# Side-chain requirements of a nanobody interface on an Aliivibrio PAS domain-containing protein

The surface covered by this nanobody lies on a PAS domain-containing protein from Aliivibrio. It consists of a helical stretch rich in aliphatic and tyrosine side chains, together with neighbouring strand and loop residues.

Target sequence: MTQNDIFTFMDSCPQPTLLTTIDGIMVYANSSYKEQIYFGQGDRLTPVIDNIIESSSSEPLIQANALYCKYLESLFLKNKKTTIKKELFYYKQYVTLRTIVSVDCDDYILLMISEEK

Starting nanobody sequence: QVQLVETGGGLVQPGGSLRLSCTASGFGDGPAVLNWVRQAPGKGLEWLSGIFNESDVSSYADSVKGRFTISRDNAKNTLYLQMNSLQPDDTAVYFCARVEYYEEGGLLQEDAYWGQGTQVTVSS

The predicted pose of the binder on its target:
Amino acid sequence: MTQNDIFTFMDSCPQPTLLTTIDGIMVYANSSYKEQIYFGQGDRLTPVIDNIIESSSSEPLIQANALYCKYLESLFLKNKKTTIKKELFYYKQYVTLRTIVSVDCDDYILLMISEEK
Amino acid sequence: QVQLVETGGGLVQPGGSLRLSCTASGFGDGPAVLNWVRQAPGKGLEWLSGIFNESDVSSYADSVKGRFTISRDNAKNTLYLQMNSLQPDDTAVYFCARVEYYEEGGLLQEDAYWGQGTQVTVSS
Repeated sequence: MTQNDIFTFMDSCPQPTLLTTIDGIMVYANSSYKEQIYFGQGDRLTPVIDNIIESSSSEPLIQANALYCKYLESLFLKNKKTTIKKELFYYKQYVTLRTIVSVDCDDYILLMISEEK
Repeated sequence: QVQLVETGGGLVQPGGSLRLSCTASGFGDGPAVLNWVRQAPGKGLEWLSGIFNESDVSSYADSVKGRFTISRDNAKNTLYLQMNSLQPDDTAVYFCARVEYYEEGGLLQEDAYWGQGTQVTVSS
């Protein structure tokens, strides 16, 4: 698929949706992600999870939760099969879906997020 | 009853090294992130490093990257912090902290477990 195809799909999603490189660097985020999930102003060349860790240096629980998210992402990358997990961003628990999408012949991680009720 | 006990603190000259240990007892074998945090006199808490108990996944605060190394020995239930190139502004009480998770994700407990801390003083 093309970049325009995946961006159009993501913009149609009501839930927070993020596209990253395999290394976790943000490529695109839909409006729901920007409004509900994105809490930091981290460096755009730094992986999203590392930005959470770096922006929260005085918040040990937040760093621990982000490190566990990093572990879950590394586990997903071992076999690249679609996963559904429970993760904490900062102090809030979410249900996350990760899957590989091909955009212009390169692989990316698509992350879709919903709140656990 | 669960417990975390830090040891290995002390007085060291600038440029010196120390290795801190944190021994855990009474905890289960579920997924956990093991952390080092410090508090300098009159300051707030500063997270330094964390490591997952079941893999090599780890991270460091920028202030200690390249100088400090986190590691663990699961057979001894012990977390380590190797601290090199210590400077006077590394003077603090050093705590270990443990955050536990369900296998599927999500917090097992609302708060981390904390040790009592060990004092590190870097001074001429």

Numbering is sequential along each chain and follows no antibody scheme. At the start, the binder's framework covers target Ile53 to Gln63, CDR1 and CDR2 meet the helix from Ala64 to Tyr71, and CDR3 reaches from that helix to the strand around Lys86. All structures and binding effects described here are computed, not measured. Each trial is compared with the baseline, the best design up to that point.

## The target helix and the loops around it

The thing to know about V33M/G50I is that it greatly weakens the predicted interaction. In the baseline, binder Val33 rests against target Ala64, Leu67 and Tyr68, while binder Gly50 just grazes Leu67. The variant cannot be placed reliably on the target, which suggests too little room for one or both larger side chains.

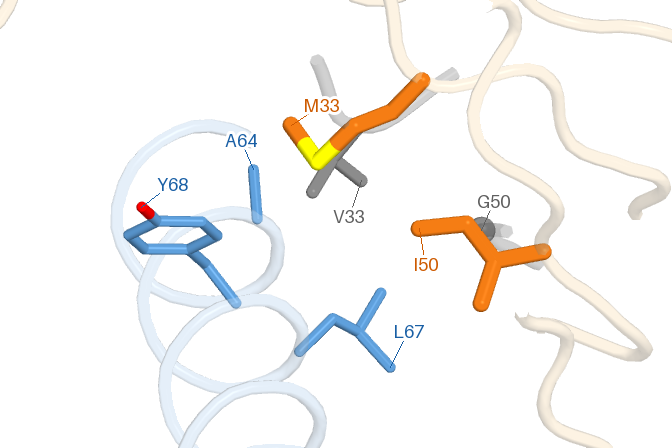
V33M/G50I beside target Ala64, Leu67 and Tyr68, with old side chains in gray, new ones in orange and target residues in blue. Here and below, any dashes link polar atoms that lie close in one sampled model; a bond that most other predictions lack is treated as absent in the text.

For V57W/E103F, we expect weaker binding than the baseline's. At binder position 57, tryptophan keeps valine's contacts with target Lys70 and Tyr71 but trades Leu67 for Ser74, and binder Phe103 finds no stable partner. CDR3 gains some contacts but loses the backbone hydrogen bonds from Tyr102 and Glu104 to target Tyr68 and Lys86, so either site could be responsible.

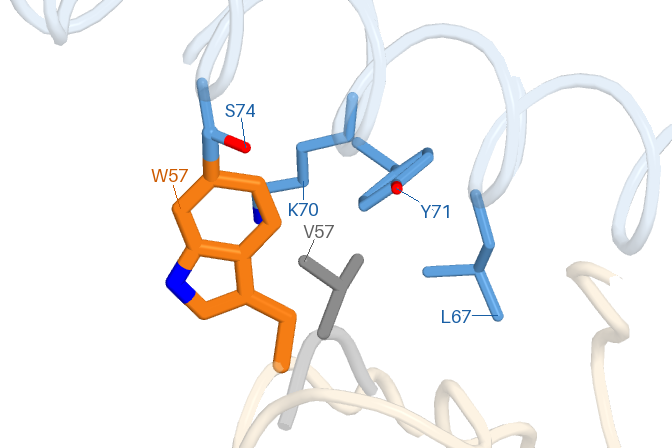
V57W with target Leu67, Lys70, Tyr71 and Ser74.

The binding prediction for P31Y/S55Y is a large loss. Binder Pro31 originally lies against target Tyr68, and binder Ser55 brushes Tyr71. No dependable complex emerges with tyrosines at both sites, perhaps because the new rings crowd those of the target.

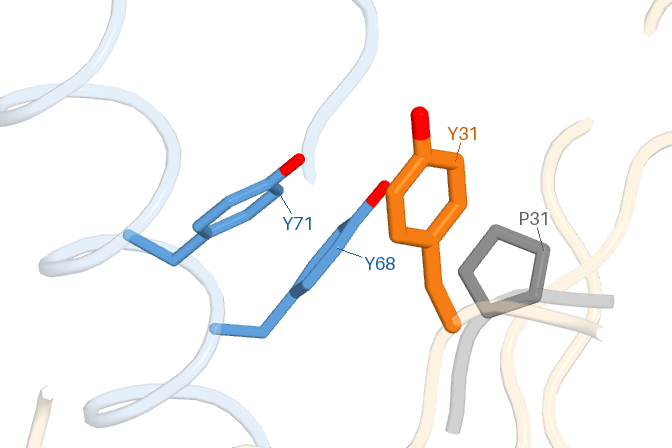
P31Y with target Tyr68 and Tyr71.

I51Q/G106P weakens the modelled interaction. Binder position 51 stays marginal to target Leu67, while Pro106 keeps only glycine's faint contact with target Gln93. Nearby, binder Tyr102 and Glu104 lose their backbone hydrogen bonds to the target, as might happen if proline restricts the shape of CDR3.

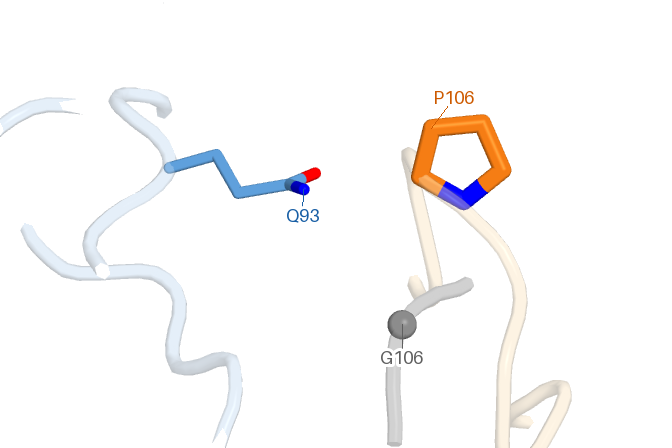
G106P near target Gln93, with the old binder laid onto the new pose.

For G50I/G105Y, binding is expected to be far weaker than the baseline's. Both binder glycines make only glancing contact, Gly50 with target Leu67 and Gly105 with target Tyr68 and Lys86, yet the variant has no reliable binding mode. A glycine can matter for the space it leaves or the backbone turn it permits.

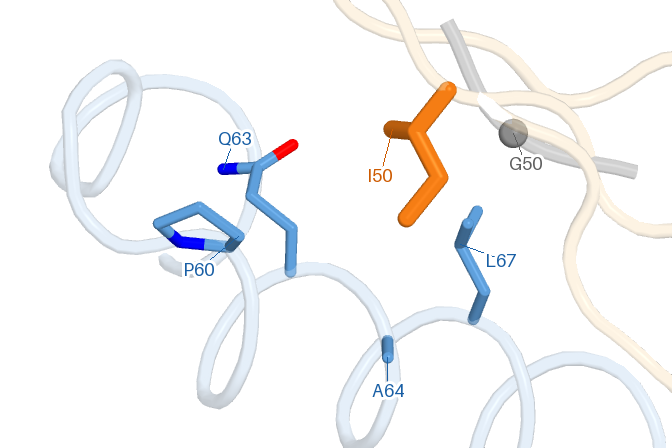
G50I with target Pro60, Gln63, Ala64 and Leu67.

The computed result for G50Y/S58I is a large loss. Small CDR2 residues at the edge of target Leu67 become bulky, and the nanobody's placement becomes uncertain. Gly50 is enlarged here and in two earlier trials with the same outcome, which points to a steric limit, although none changes it alone.

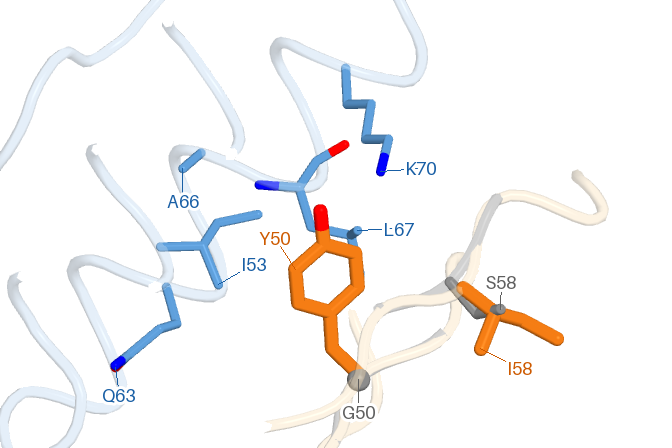
G50Y/S58I laid onto the earlier design's pose, with target Ile53, Gln63, Leu67 and Lys70.

## CDR3 and its neighbours, from helix to strand

V99N/Y101D is predicted to weaken the interaction greatly. Binder Val99 ordinarily meets target Leu61 and Ala64. Binder Tyr101 lies against target Asn65, Tyr68 and Leu88, and hydrogen-bonds to the Asn65 side chain and the backbone of Ala64 and Asn65. The variant yields no trustworthy pose, plausibly because short polar groups replace nonpolar packing and aspartate cannot reach as far as tyrosine.

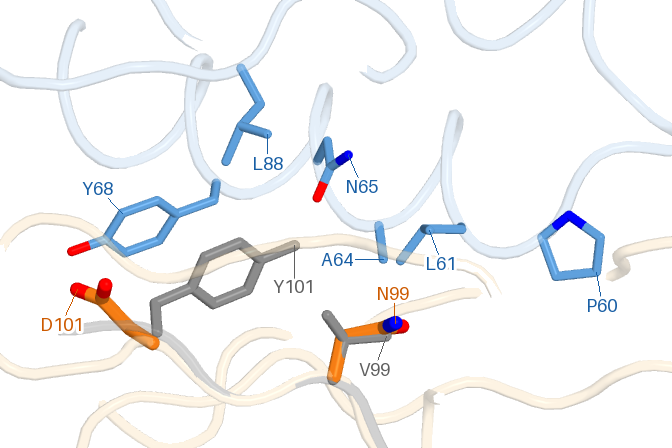
V99N/Y101D laid onto the earlier design's pose, with target Leu61, Ala64, Asn65, Tyr68 and Leu88.

For G30Y/L107R, we expect far stronger binding than the baseline's, and both substitutions are carried forward. Binder position 30 has no persistent target contact before or after. Leu107 lies on target Leu88, whereas Arg107 lies on Gln93, a polar neighbour that may suit its long, charged side chain.

Elsewhere, binder Leu45 gains target Pro60, while Glu103 and the Gly106 backbone engage target Lys86. Binder Pro31 and Tyr102 lose interactions with target Tyr68, and Tyr101 leaves Leu88. The gain may reflect this wider resettling, and neither substitution can be credited separately.

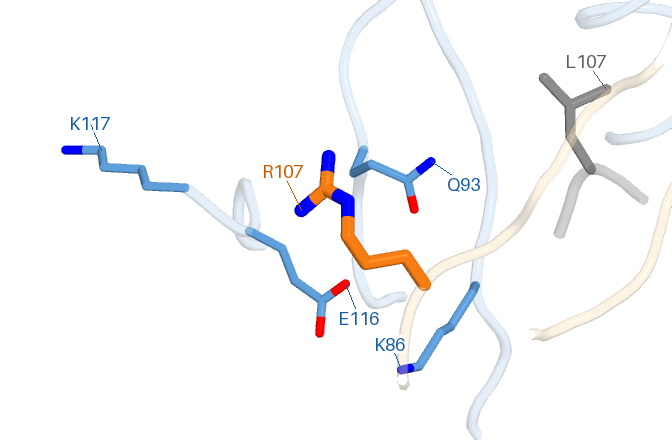
L107R with target Lys86, Gln93, Glu116 and Lys117, the old binder laid onto the new pose.

The prediction for V33W/F52L is a large loss against the new baseline. Binder Val33 sits on the target helix and Phe52 spans its Tyr68 and Tyr71, but the variant has no well-defined placement. As with methionine earlier, excess bulk at position 33 is a reasonable explanation, though removing the Phe52 ring may contribute.

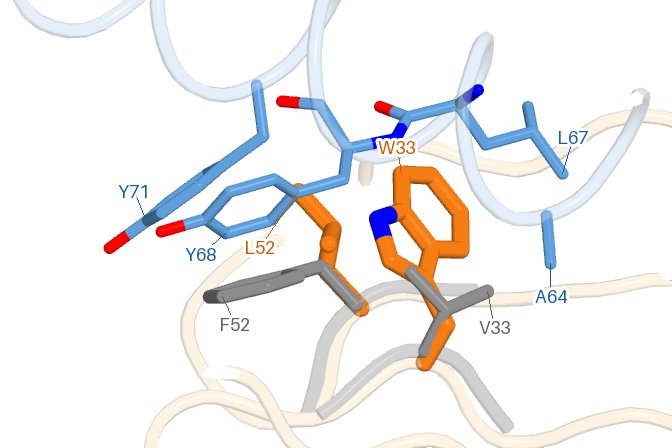
V33W/F52L with target Ala64, Leu67, Tyr68 and Tyr71.

The main point about G106D/L108M is that it greatly weakens the computed interaction. Binder Asp106 loses glycine's backbone hydrogen bond to target Lys86. Met108 retains leucine's contacts with target Lys86, Leu88 and Gln93 but gives up Tyr68 and Glu87. A new salt bridge from binder Glu103 to Lys86 apparently fails to compensate.

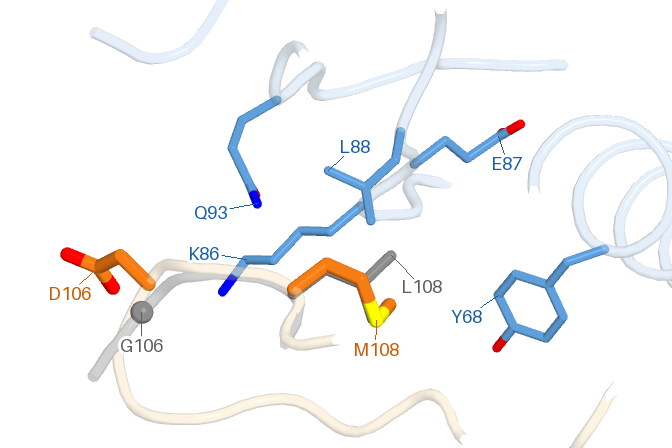
G106D/L108M with target Tyr68, Lys86, Glu87, Leu88 and Gln93.

For P31Y/A112T, we expect binding to fall below the baseline's. Binder position 31 exchanges a faint contact with target Tyr68 for one with Tyr71, and position 112 remains peripheral to target Leu61, which binder Glu110 now meets. These contacts do not explain the loss.

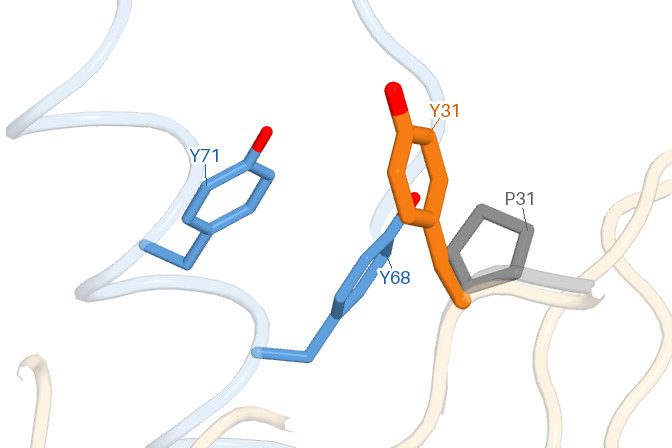
P31Y beside target Tyr68 and Tyr71.

The binding prediction for V99Y/E110Y is essentially no change, and the baseline stands. Binder Tyr99 keeps valine's contact with target Leu61 and adds Ala64. Tyr110 also meets Leu61, giving up glutamate's hydrogen bond to target Asn65 and its contact with Leu88. Added nonpolar packing may roughly offset what is lost.

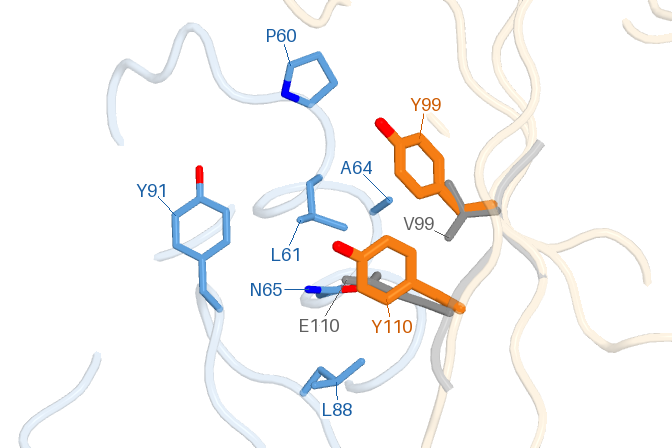
V99Y/E110Y with target Leu61, Ala64, Asn65 and Leu88.

Y101F/G106L greatly weakens the modelled interaction. Binder Phe101 still lies against target Asn65 and Tyr68 but, lacking a hydroxyl, loses the hydrogen bonds to Ala64 and Asn65. Leu106 preserves the backbone bond to target Lys86, although binder Glu103 loses its packing there. The missing hydroxyl is the most visible explanation, but the loss of glycine's flexibility could also matter.

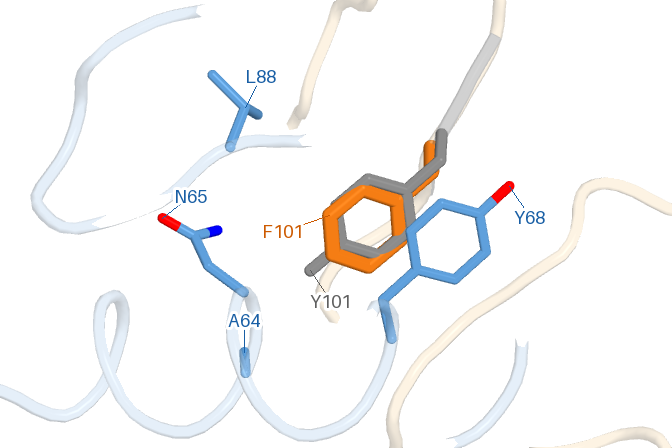
Y101F with target Ala64, Asn65, Tyr68 and Leu88.

## CDR2 at target Tyr71, and the strand contact

For F52I/S59G, we expect stronger binding than the baseline's, and the pair is carried forward. Binder Ile52 meets target Leu67 and Tyr71, where phenylalanine meets Tyr68 and Tyr71, while position 59 stays marginal to target Ile53 and Leu67. The binder's Glu54 now rests on Tyr71 and hydrogen-bonds to it, and binder Asp62 forms a backbone bond with the target's Glu54. Smaller side chains may let CDR2 settle more closely, though their separate effects are unknown.

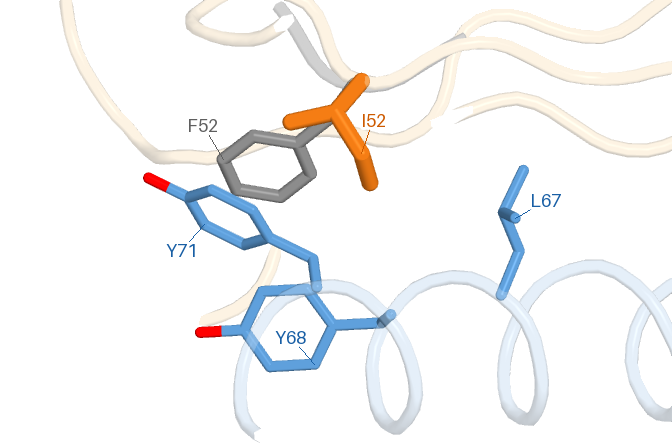
F52I with target Leu67, Tyr68 and Tyr71.

The computed result for S55F/L108E is a loss. Binder Phe55 keeps serine's contact with target Tyr71 and adds Lys78, but binder Glu54 loses its hold on Tyr71. Glu108 retains leucine's contacts except target Glu87, whose like charge may repel it. Renewed packing on target Tyr68 by binder Pro31 and Ile52 seems insufficient to compensate.

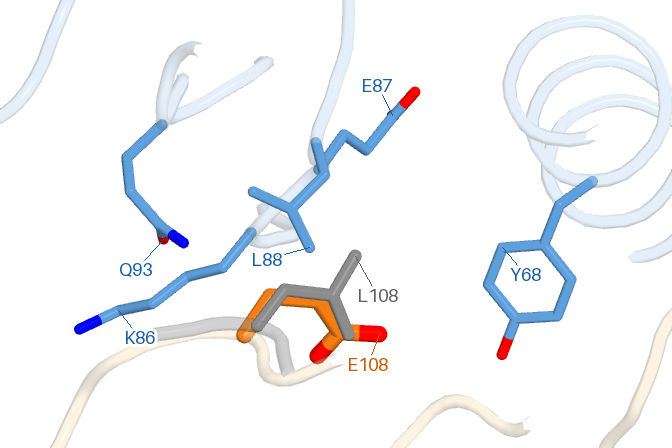
L108E with target Tyr68, Lys86, Glu87, Leu88 and Gln93.

## The interface as a whole

The best design overall is G30Y/F52I/S59G/L107R. Its interface is modelled with confidence, and its predicted binding is far stronger than that of the starting nanobody.

Final sequence: QVQLVETGGGLVQPGGSLRLSCTASGFGDYPAVLNWVRQAPGKGLEWLSGIINESDVSGYADSVKGRFTISRDNAKNTLYLQMNSLQPDDTAVYFCARVEYYEEGGRLQEDAYWGQGTQVTVSS

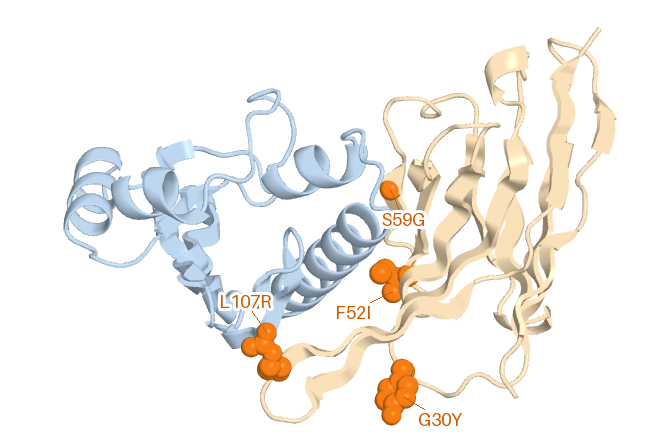
The final complex, with the target in pale blue, the binder in pale orange and side chains that differ from the start as orange spheres.

Along the target helix, the predictions favor compact nonpolar binder residues: Val33, Ile52 and Val57, with glycine at position 50. They favor tyrosine at binder position 101, where the ring packs and the hydroxyl can bond to target Ala64 and Asn65, and a hydrogen-bonding partner such as binder Glu54 for target Tyr71. Framework Val37, Leu45 and Trp47 cover target Pro60, and Lys65 pairs with target Glu54, although no trial varies them.

At the strands, the favored binder arrangement is Gly106 bonded to target Lys86, Arg107 against Gln93, and an uncharged Leu108 across Lys86 to Leu88. Since every trial pairs two substitutions, these individual preferences remain inferences. Within that limit, the predictions argue against added bulk at binder positions 31, 33, 50 and 57, aromatic rings at 55, and replacement of Tyr101, Gly106 or Leu108.